User: The target is a response regulator from Bacteroidota, possibly one domain of it, and the binder is a 66-residue minibinder.

Target: MRKVLIIEDEAIISFGYRLQIERMGFEVIGVARSSAEAEALIALERPDLMIMDVYLKGPKTGLELAQEIHAKDPIPVVFLTASTKPEVVEAIRALKGSQYLAKPISSDGLSDVLEHFLRQHAER

Starting design: MSERIKRKKRILDIAYDIVEELLYAYNAAKDEEERKKLKKLLEELKNIIEDVEEEKEKEEAKERRQ

Structure prediction before any mutation:
């Protein structure tokens, strides 16, 4: 169980994340830029994990998108964030099953988080 | 496998490593102008990767016919 959905509204950044995650041996099932796109991809093939930036440039934040998706299907989320403000950290922690990685993100750091997340999910 | 296909595979491995470095630098950058420059480099590298992958596939198909 190594399926990942990327939520990122900048195409070149999502290209970079997709390439990096696939080289780690994970399957990227798709890239979404909105909750509607994410729901469509989830309906086709449910991911084990979602990865997103806390601050998306669209009309909704990554936290808002994750909340909308979780209301229907509580898929775990790893947030990528430059912000360590207590308000942001508390909002992420309130979203059950989620965690964050502070930028900048090394390949080893990303790999460790993805492996631990998927192992915990597989163990039930 | 021909030397041309092997060389393209090596070029792609190097390019993938560079994508990871550019993405790391992008996420570490504090200046929006620096982020714009890094995104532009990523765009150029993506195009190179796609071109090399396409050329490698054509050579592989050609060798399957021979």
């Amino acid at each position: 169980m190594r399926k990942v959905l990327i939520i990122e509204d900048e195409a070149i950044i999502s290209f970079g994340y997709r390439l990096q995650i696939e080289r780690m041996g994970f399957e990227v099932i798709g890239v979404a830029r909105s909750s509607a796109e994410a729901e469509a991809l989830i309906a086709l093939e449910r991911p084990d994990l979602m990865i997103m930036d806390v601050y998306l440039k669209g009309p909704k934040t990554g936290l808002e998108l994750a909340q909308e998706i979780h209301a229907k299907d509580p898929i775990p989320v790893v947030f990528l964030t430059a912000s360590t403000k207590p308000e942001v950290v508390e909002a992420i922690r309130a979203l059950k099953g989620s965690q964050y990685l502070a930028k900048p993100i090394s390949s080893d750091g990303l790999s460790d988080v993805l492996e631990h997340f998927l192992r915990q999910h597989a163990e039930r | 496998m021909s030397e041309r296909i092997k060389r393209k595979k090596r070029i792609l491995d190097i390019a993938y490593d560079i994508v990871e470095e550019l993405l790391y630098a992008y996420n570490a950058a504090k200046d929006e102008e620096e982020r714009k420059k890094l995104k532009k480099l990523l765009e150029e590298l993506k195009n190179i990767i796609e071109d090399v992958e396409e050329e490698k596939e054509k050579e592989e198909a050609k060798e399957r016919r021979q």

How does the binder sit?

Model: Its first helix lies along target Ile13, Gly16, Leu19 and Arg23 and reaches the loop around target Pro104. Its second helix covers target Ile12 and Phe15. All structures and outcomes here are computed predictions, not laboratory measurements.

User: In the binder, what if Asp13 goes to Ile, Leu23 to Phe, Tyr26 to Leu and Glu43 to Met?

Model: Asp13 grazes target Arg23, Leu23 rests on target Ile13, Gly16 and Tyr17, Tyr26 hydrogen-bonds to target Glu10, and Glu43 touches target Ile12. Predicted binding is greatly reduced. Leu26 loses the hydrogen bond, and Phe23 extends to target Gln20, possibly displacing binder Glu20.

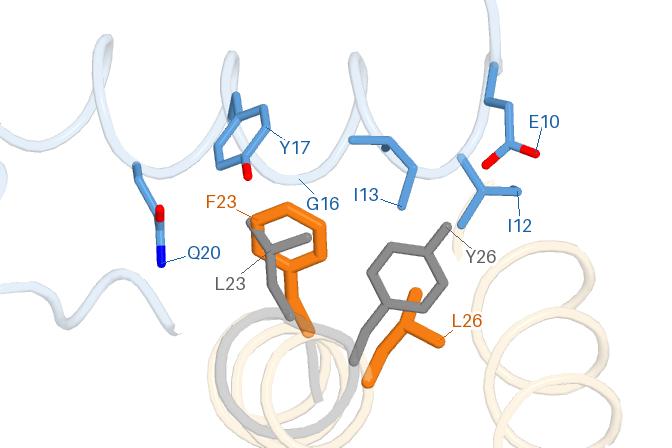
Leu23 to Phe and Tyr26 to Leu, with old side chains gray, new ones orange, and target residues including Glu10 and Gln20 blue. Dashes in these pictures mark polar contacts in a single prediction; the text goes by what most predictions agree on, which may be fewer bonds.

User: What about Asp13 to Ala and Glu20 to Ala?

Model: Asp13 is peripheral, while Glu20 forms a salt bridge with target Arg23 and a hydrogen bond with target Ser107. The pair is expected to hurt. Ala20 can make neither bond, which is the likely cost.

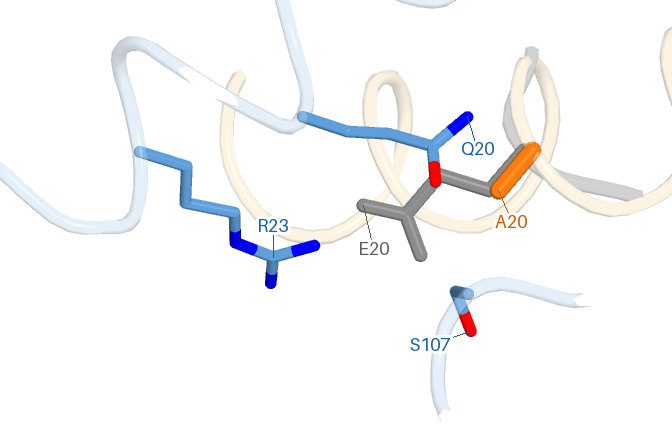
Glu20 to Ala, beside target Gln20, Arg23 and Ser107.

User: And Tyr16 to Asn, Asn27 to Glu, Ala28 to Val and Lys46 to Ile?

Model: On the target, Tyr16 contacts Leu19 and Arg23, Asn27 bonds to Tyr17 and Lys103, Ala28 touches Pro104, and Lys46 covers Ile12 and Phe15. This variant is predicted to weaken binding sharply. Much of the packing survives, but Glu27 loses target Lys103 and binder Lys39 loses target Glu10. Either loss may contribute.

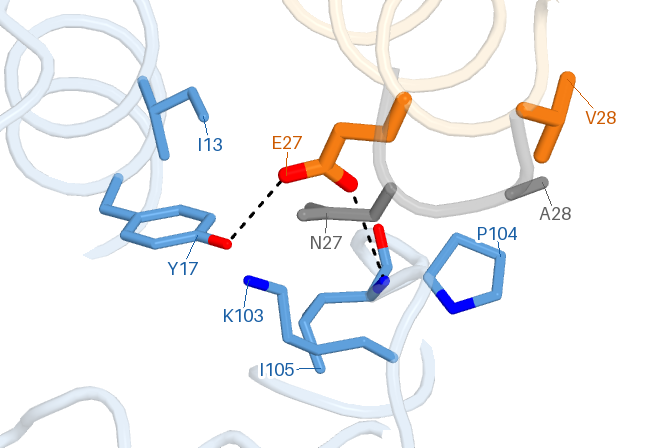
Asn27 to Glu and Ala28 to Val, near target Tyr17, Lys103 and Pro104.

User: How about Glu20 to Phe, Leu23 to Gln, Ala28 to Ser and Lys46 to Met?

Model: Glu20 pairs with target Arg23, while the others lie against target Ile13, Pro104 and Phe15, respectively. Predicted binding falls steeply. The binder has no reliable placement, so its new contacts are unknown, though polar Gln23 may suit leucine's nonpolar site poorly.

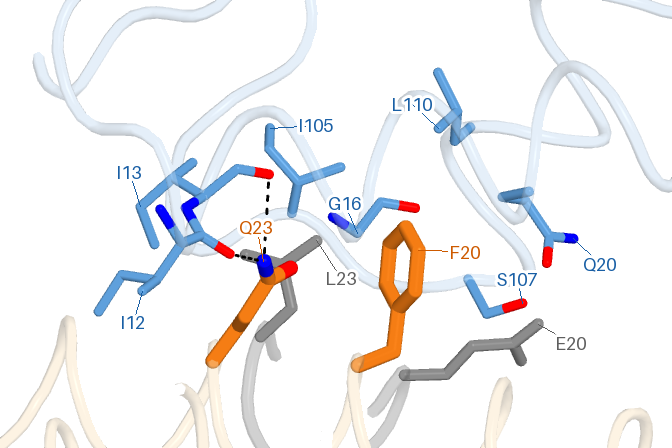
Glu20 to Phe and Leu23 to Gln, with target Ile13, Gly16 and Gln20.

User: What happens with Tyr16 to Asn and Tyr24 to His?

Model: Tyr16 leans on target Leu19 and Arg23, and Tyr24 on target Pro104, Ile105 and Ser106. These replacements are expected to hurt badly. The binding position becomes uncertain, perhaps because both smaller side chains offer less packing surface.

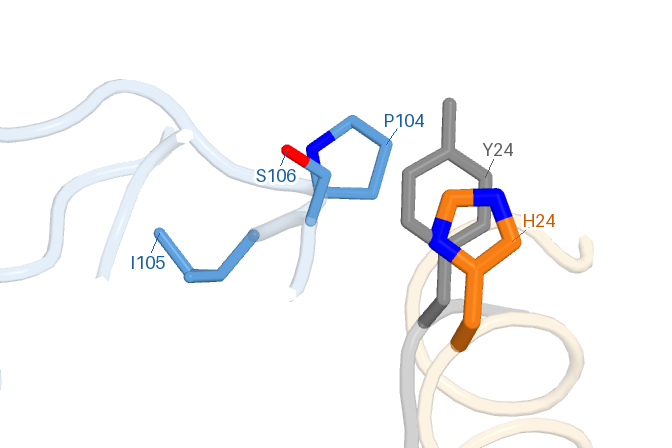
Tyr24 to His, by target Pro104, Ile105 and Ser106.

User: Suppose Tyr24 to His comes with Asn27 to Lys?

Model: Tyr24 lines that target loop, and Asn27 hydrogen-bonds to target Tyr17 and Lys103. Predicted binding is reduced. His24 retains only target Pro104. Lys27 gains a salt bridge with target Asp53 but approaches target Lys103, so repulsion and thinner packing may outweigh the gain.

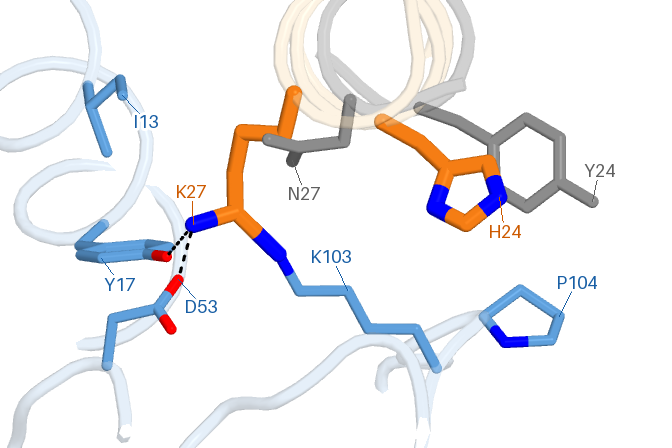
Asn27 to Lys and Tyr24 to His near target Asp53, Lys103 and Pro104, with the old binder overlaid on the new pose.

User: On the second helix, what of Glu43 to Asp and Lys46 to Tyr?

Model: Both original residues touch target Ile12, and Lys46 also reaches target Phe15. The variant is predicted to weaken binding greatly. No dependable arrangement emerges, so contacts cannot explain the result.

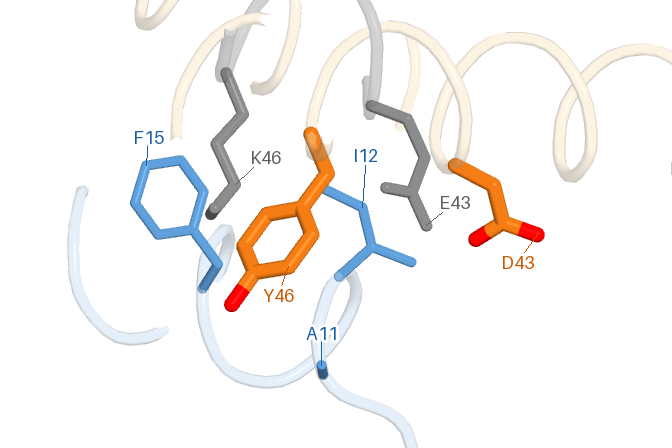
Lys46 to Tyr and Glu43 to Asp, with target Ile12 and Phe15.

User: And Asp17 to Glu, Tyr26 to Thr, Lys39 to Glu and Glu43 to Gln?

Model: Asp17 pairs with target Arg23, Tyr26 and Lys39 both bond to target Glu10, and Glu43 meets target Ile12. Predicted binding is much reduced. The placement is unreliable, but Glu39 plausibly turns attraction to Glu10 into repulsion.

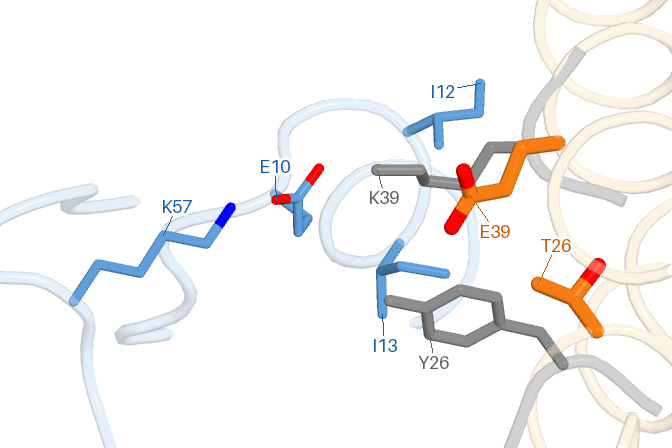
Lys39 to Glu and Tyr26 to Thr, around target Glu10, Ile13 and Lys57.

User: What do Val19 to Phe and Glu20 to Asp do?

Model: Val19 touches only target Leu19, while Glu20 engages target Gln20, Arg23 and Ser107. The pair is predicted to strengthen binding and becomes the running best. Phe19 spreads across target Ile12, Phe15, Gly16 and Leu19, probably filling space left by glycine's lack of a side chain. Asp20 keeps the salt bridge and hydrogen-bonds to target Gln20, so either replacement could be helping.

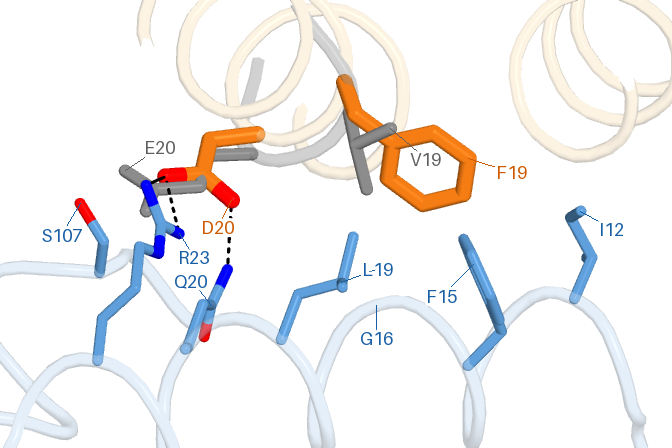
Val19 to Phe and Glu20 to Asp, facing target Phe15, Gly16, Gln20 and Arg23.

User: From there, what about Phe19 to Lys, Leu42 to Ala, Glu50 to Met and Glu53 to Asp?

Model: Phe19 fills that patch, Leu42 touches target Ile12, Glu50 meets target Phe15, and Glu53 skims target Arg18 and Leu19. This set is expected to hurt severely. No trustworthy complex results, possibly because Lys19 and Ala42 remove hydrophobic cover.

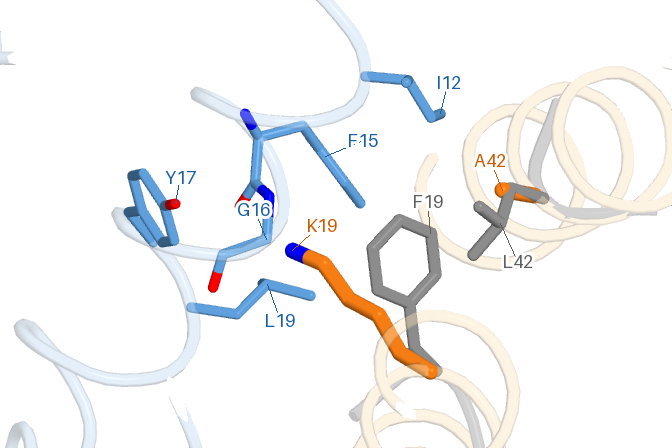
Phe19 to Lys and Leu42 to Ala near target Ile12, Phe15 and Leu19, with the variant overlaid on the earlier design's pose.

User: And Leu23 to Val with Lys39 to Glu?

Model: Leu23 sits against target Ile13, Gly16 and Tyr17, and Lys39 pairs with target Glu10. Predicted binding drops sharply, leaving the placement uncertain. Valine may be too short, and the reversed charge may repel Glu10.

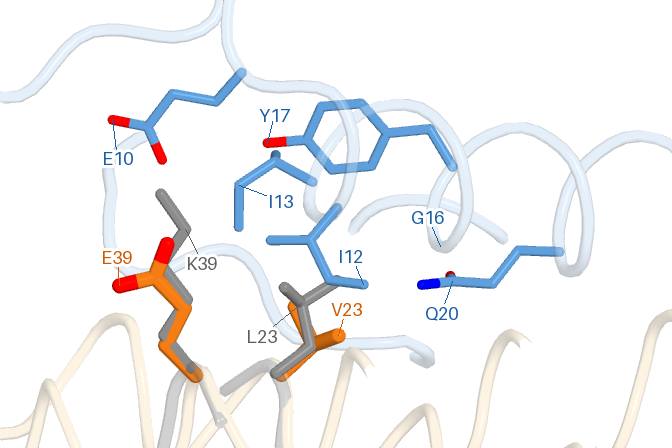
Leu23 to Val and Lys39 to Glu, with target Glu10, Ile13 and Gly16.

User: How do Tyr16 to Ile, Asp20 to Thr, Asn27 to Gln and Glu53 to Arg fare?

Model: Tyr16 covers target Leu19 and Arg23, and Asp20 bonds to target Gln20 and Arg23. Asn27 now only brushes the target near Tyr17, as Glu53 does near Arg18. Predicted binding is improved, and all four join the running best. Ile16 preserves the packing, Thr20 touches target Ser107, Gln27 hydrogen-bonds to target Tyr17, and Arg53 pairs with target Glu22. Binder Asp13 also engages target Arg23. Together, these bonds may more than repay those lost with Asp20.

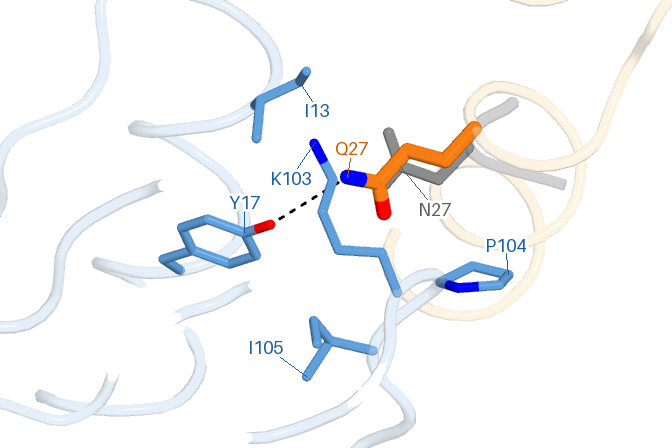
Asn27 to Gln, among target Ile13, Tyr17 and Lys103.

User: What about Lys39 to Gln and Glu50 to Arg?

Model: Lys39 forms a salt bridge with target Glu10, and Glu50 rests on target Phe15. Predicted binding is essentially unchanged, so the running best stays. Arg50 still touches Phe15, while Gln39 has no lasting contact, suggesting that the bridge is dispensable here.

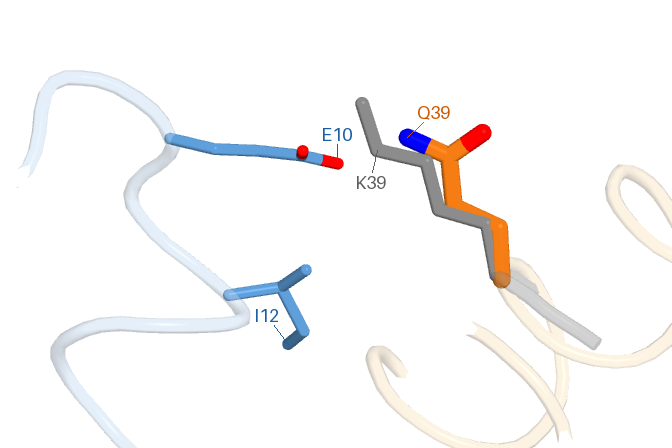
Lys39 to Gln, near target Glu10 and Ile12.

User: And Asp13 to Glu, Ile16 to Glu, Thr20 to Tyr and Lys46 to Tyr?

Model: On the target, Asp13 bonds to Arg23, Ile16 covers Leu19 and Arg23, Thr20 touches Ser107, and Lys46 spans Ile12 and Phe15. The variant is predicted to weaken binding substantially. Glu16 takes over the salt bridge from position 13, and Tyr20 adds target Gly16 and Ser106. However, binder Ile49, Glu50 and Arg53 lose contacts, so the bulky tyrosines may shift the second helix.

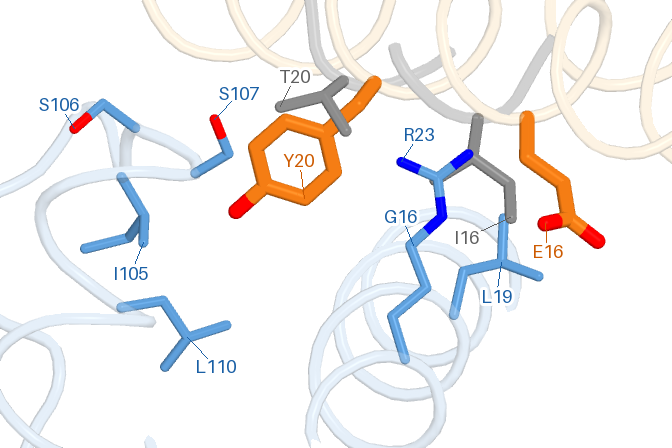
Thr20 to Tyr and Ile16 to Glu, beside target Leu19, Arg23 and Ser107.

User: What comes of Lys46 to Ile, Ile49 to Trp, Glu50 to Trp and Arg53 to Tyr?

Model: The first three surround target Phe15, and Arg53 pairs with target Glu22. These are expected to hurt. Phe15 stays covered, but positions 39 and 53 lose their salt bridges and binder Phe19 leaves target Leu19, perhaps through crowding by the tryptophans.

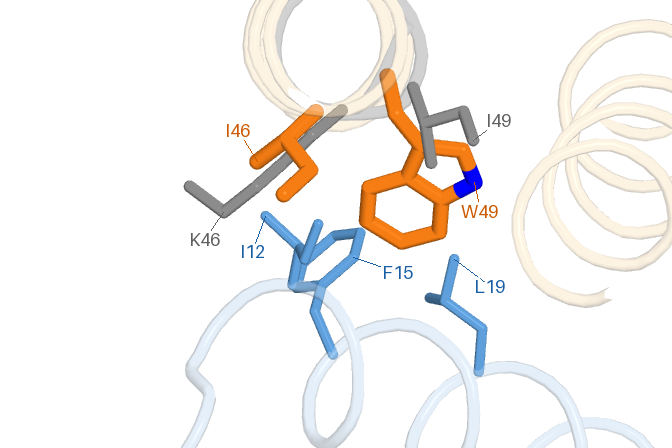
Lys46 to Ile and Ile49 to Trp, against target Ile12, Phe15 and Leu19.

User: How about Tyr24 to His with Tyr26 to Leu?

Model: Tyr24 contacts target Pro104 and Ser106, while Tyr26 touches target Ile13 and hydrogen-bonds to target Glu10. Predicted binding is reduced. His24 still reaches the loop, but Leu26 holds no stable contact, which may be the larger loss.

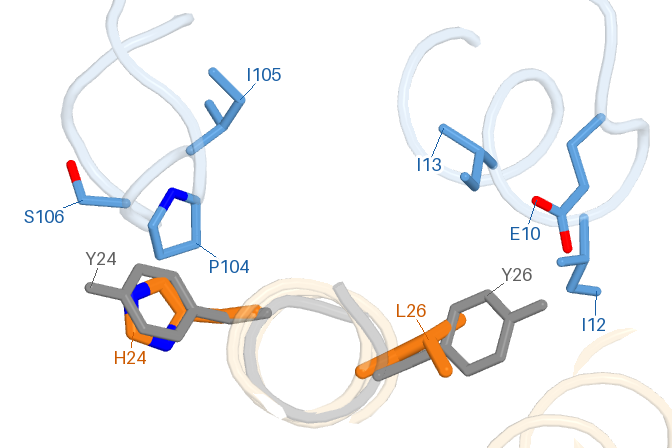
Tyr24 to His and Tyr26 to Leu, with target Glu10, Ile13 and Pro104.

User: And Phe19 to His, Leu23 to Ala, Tyr26 to Phe and Lys46 to Phe?

Model: Phe19 and Leu23 flank target Gly16, Tyr26 bonds to target Glu10, and Lys46 covers target Ile12 and Phe15. A large loss of binding is predicted. His19 and Phe46 both miss Ile12, Ala23 hardly reaches the target, and Phe26 lacks the hydroxyl that bonds to Glu10. The losses probably add up.

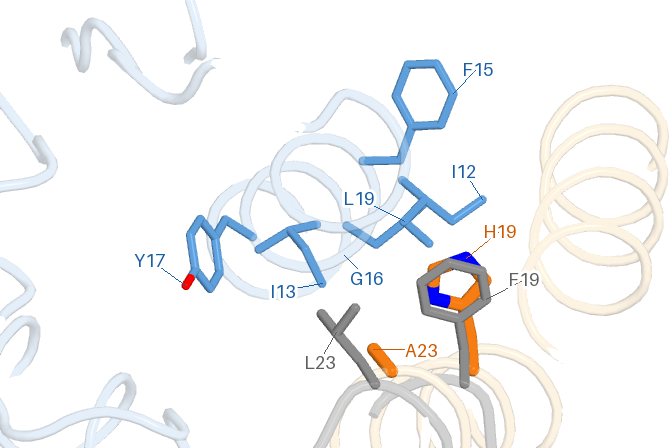
Phe19 to His and Leu23 to Ala, over target Ile12, Ile13 and Gly16.

User: What about Phe19 to Trp and Lys39 to His?

Model: Phe19 spans the patch from target Ile12 to Leu19, and Lys39 pairs with target Glu10. This is expected to hurt greatly. Trp19 loses Leu19, and His39 trades the bridge for contact with target Ile12. Since the Gln39 variant tolerates losing that bridge, a poorly fitting tryptophan is the likelier cause.

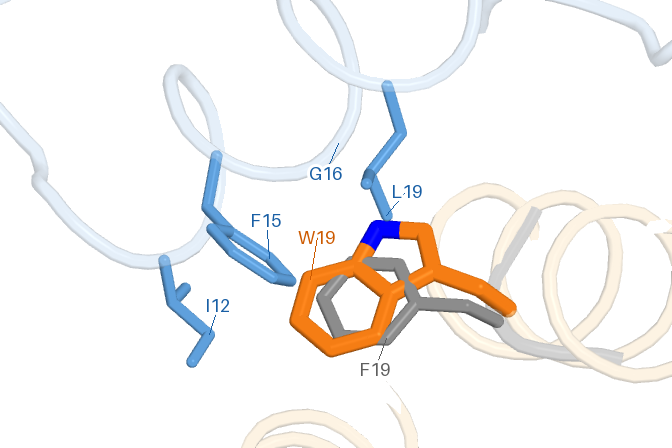
Phe19 to Trp, by target Ile12, Phe15, Gly16 and Leu19.

User: And Glu43 to Asp with Arg53 to Glu?

Model: Glu43 touches target Ile12, and Arg53 pairs with target Glu22. Predicted binding stays about level, and neither replacement is kept. Asp43 nearly loses contact, while Glu53 pairs with target Arg18, suggesting that either charge can find a partner at this edge.

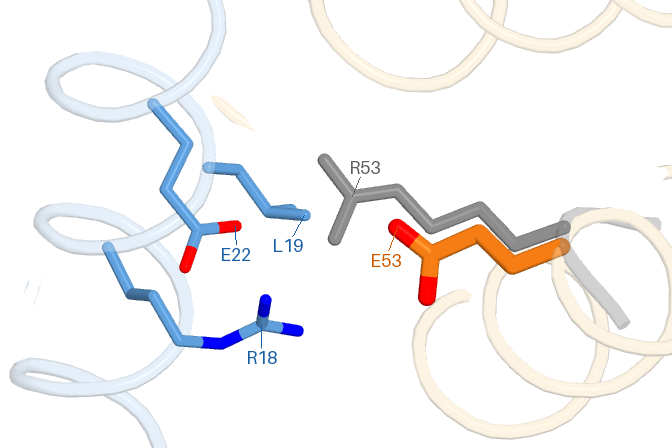
Arg53 to Glu, near target Arg18, Leu19 and Glu22.

User: Which design is best overall?

Model: It carries Tyr16 to Ile, Val19 to Phe, Glu20 to Thr, Asn27 to Gln and Glu53 to Arg. Its predicted binding is far stronger than the starting design's, and its interface is modelled with confidence.

Final design: MSERIKRKKRILDIAIDIFTELLYAYQAAKDEEERKKLKKLLEELKNIIEDVREEKEKEEAKERRQ

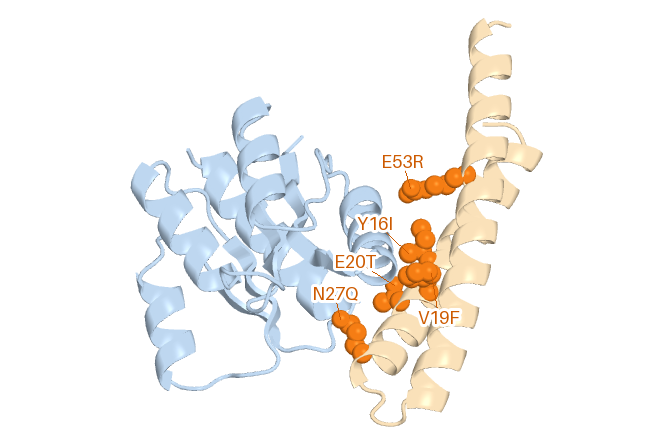
The whole final complex, with the target pale blue, the binder pale orange, and side chains that differ from the start as orange spheres.

User: So what does this target want from a binder?

Model: The predictions favor a hydrophobic center, with binder Phe19 and Leu23 fitted around target Gly16 and its nonpolar neighbors. Binder Ile16, Leu42, Ile49 and the long side chain of Lys46 extend that cover. Around it, they favor Tyr24 on the target's Pro104 loop, hydrogen bonds from Tyr26 and Gln27 to target Glu10 and Tyr17, and acidic residues at binder positions 13 and 17 beside target Arg23.

Binder positions 43, 50 and 53 appear more tolerant. The predictions disfavor variants with lysine, histidine or tryptophan at 19, a replaced Leu23, Tyr24, Tyr26 or Lys46, an aromatic ring at 20, or glutamate at 39. Because the replacements come in groups, each preference remains an inference.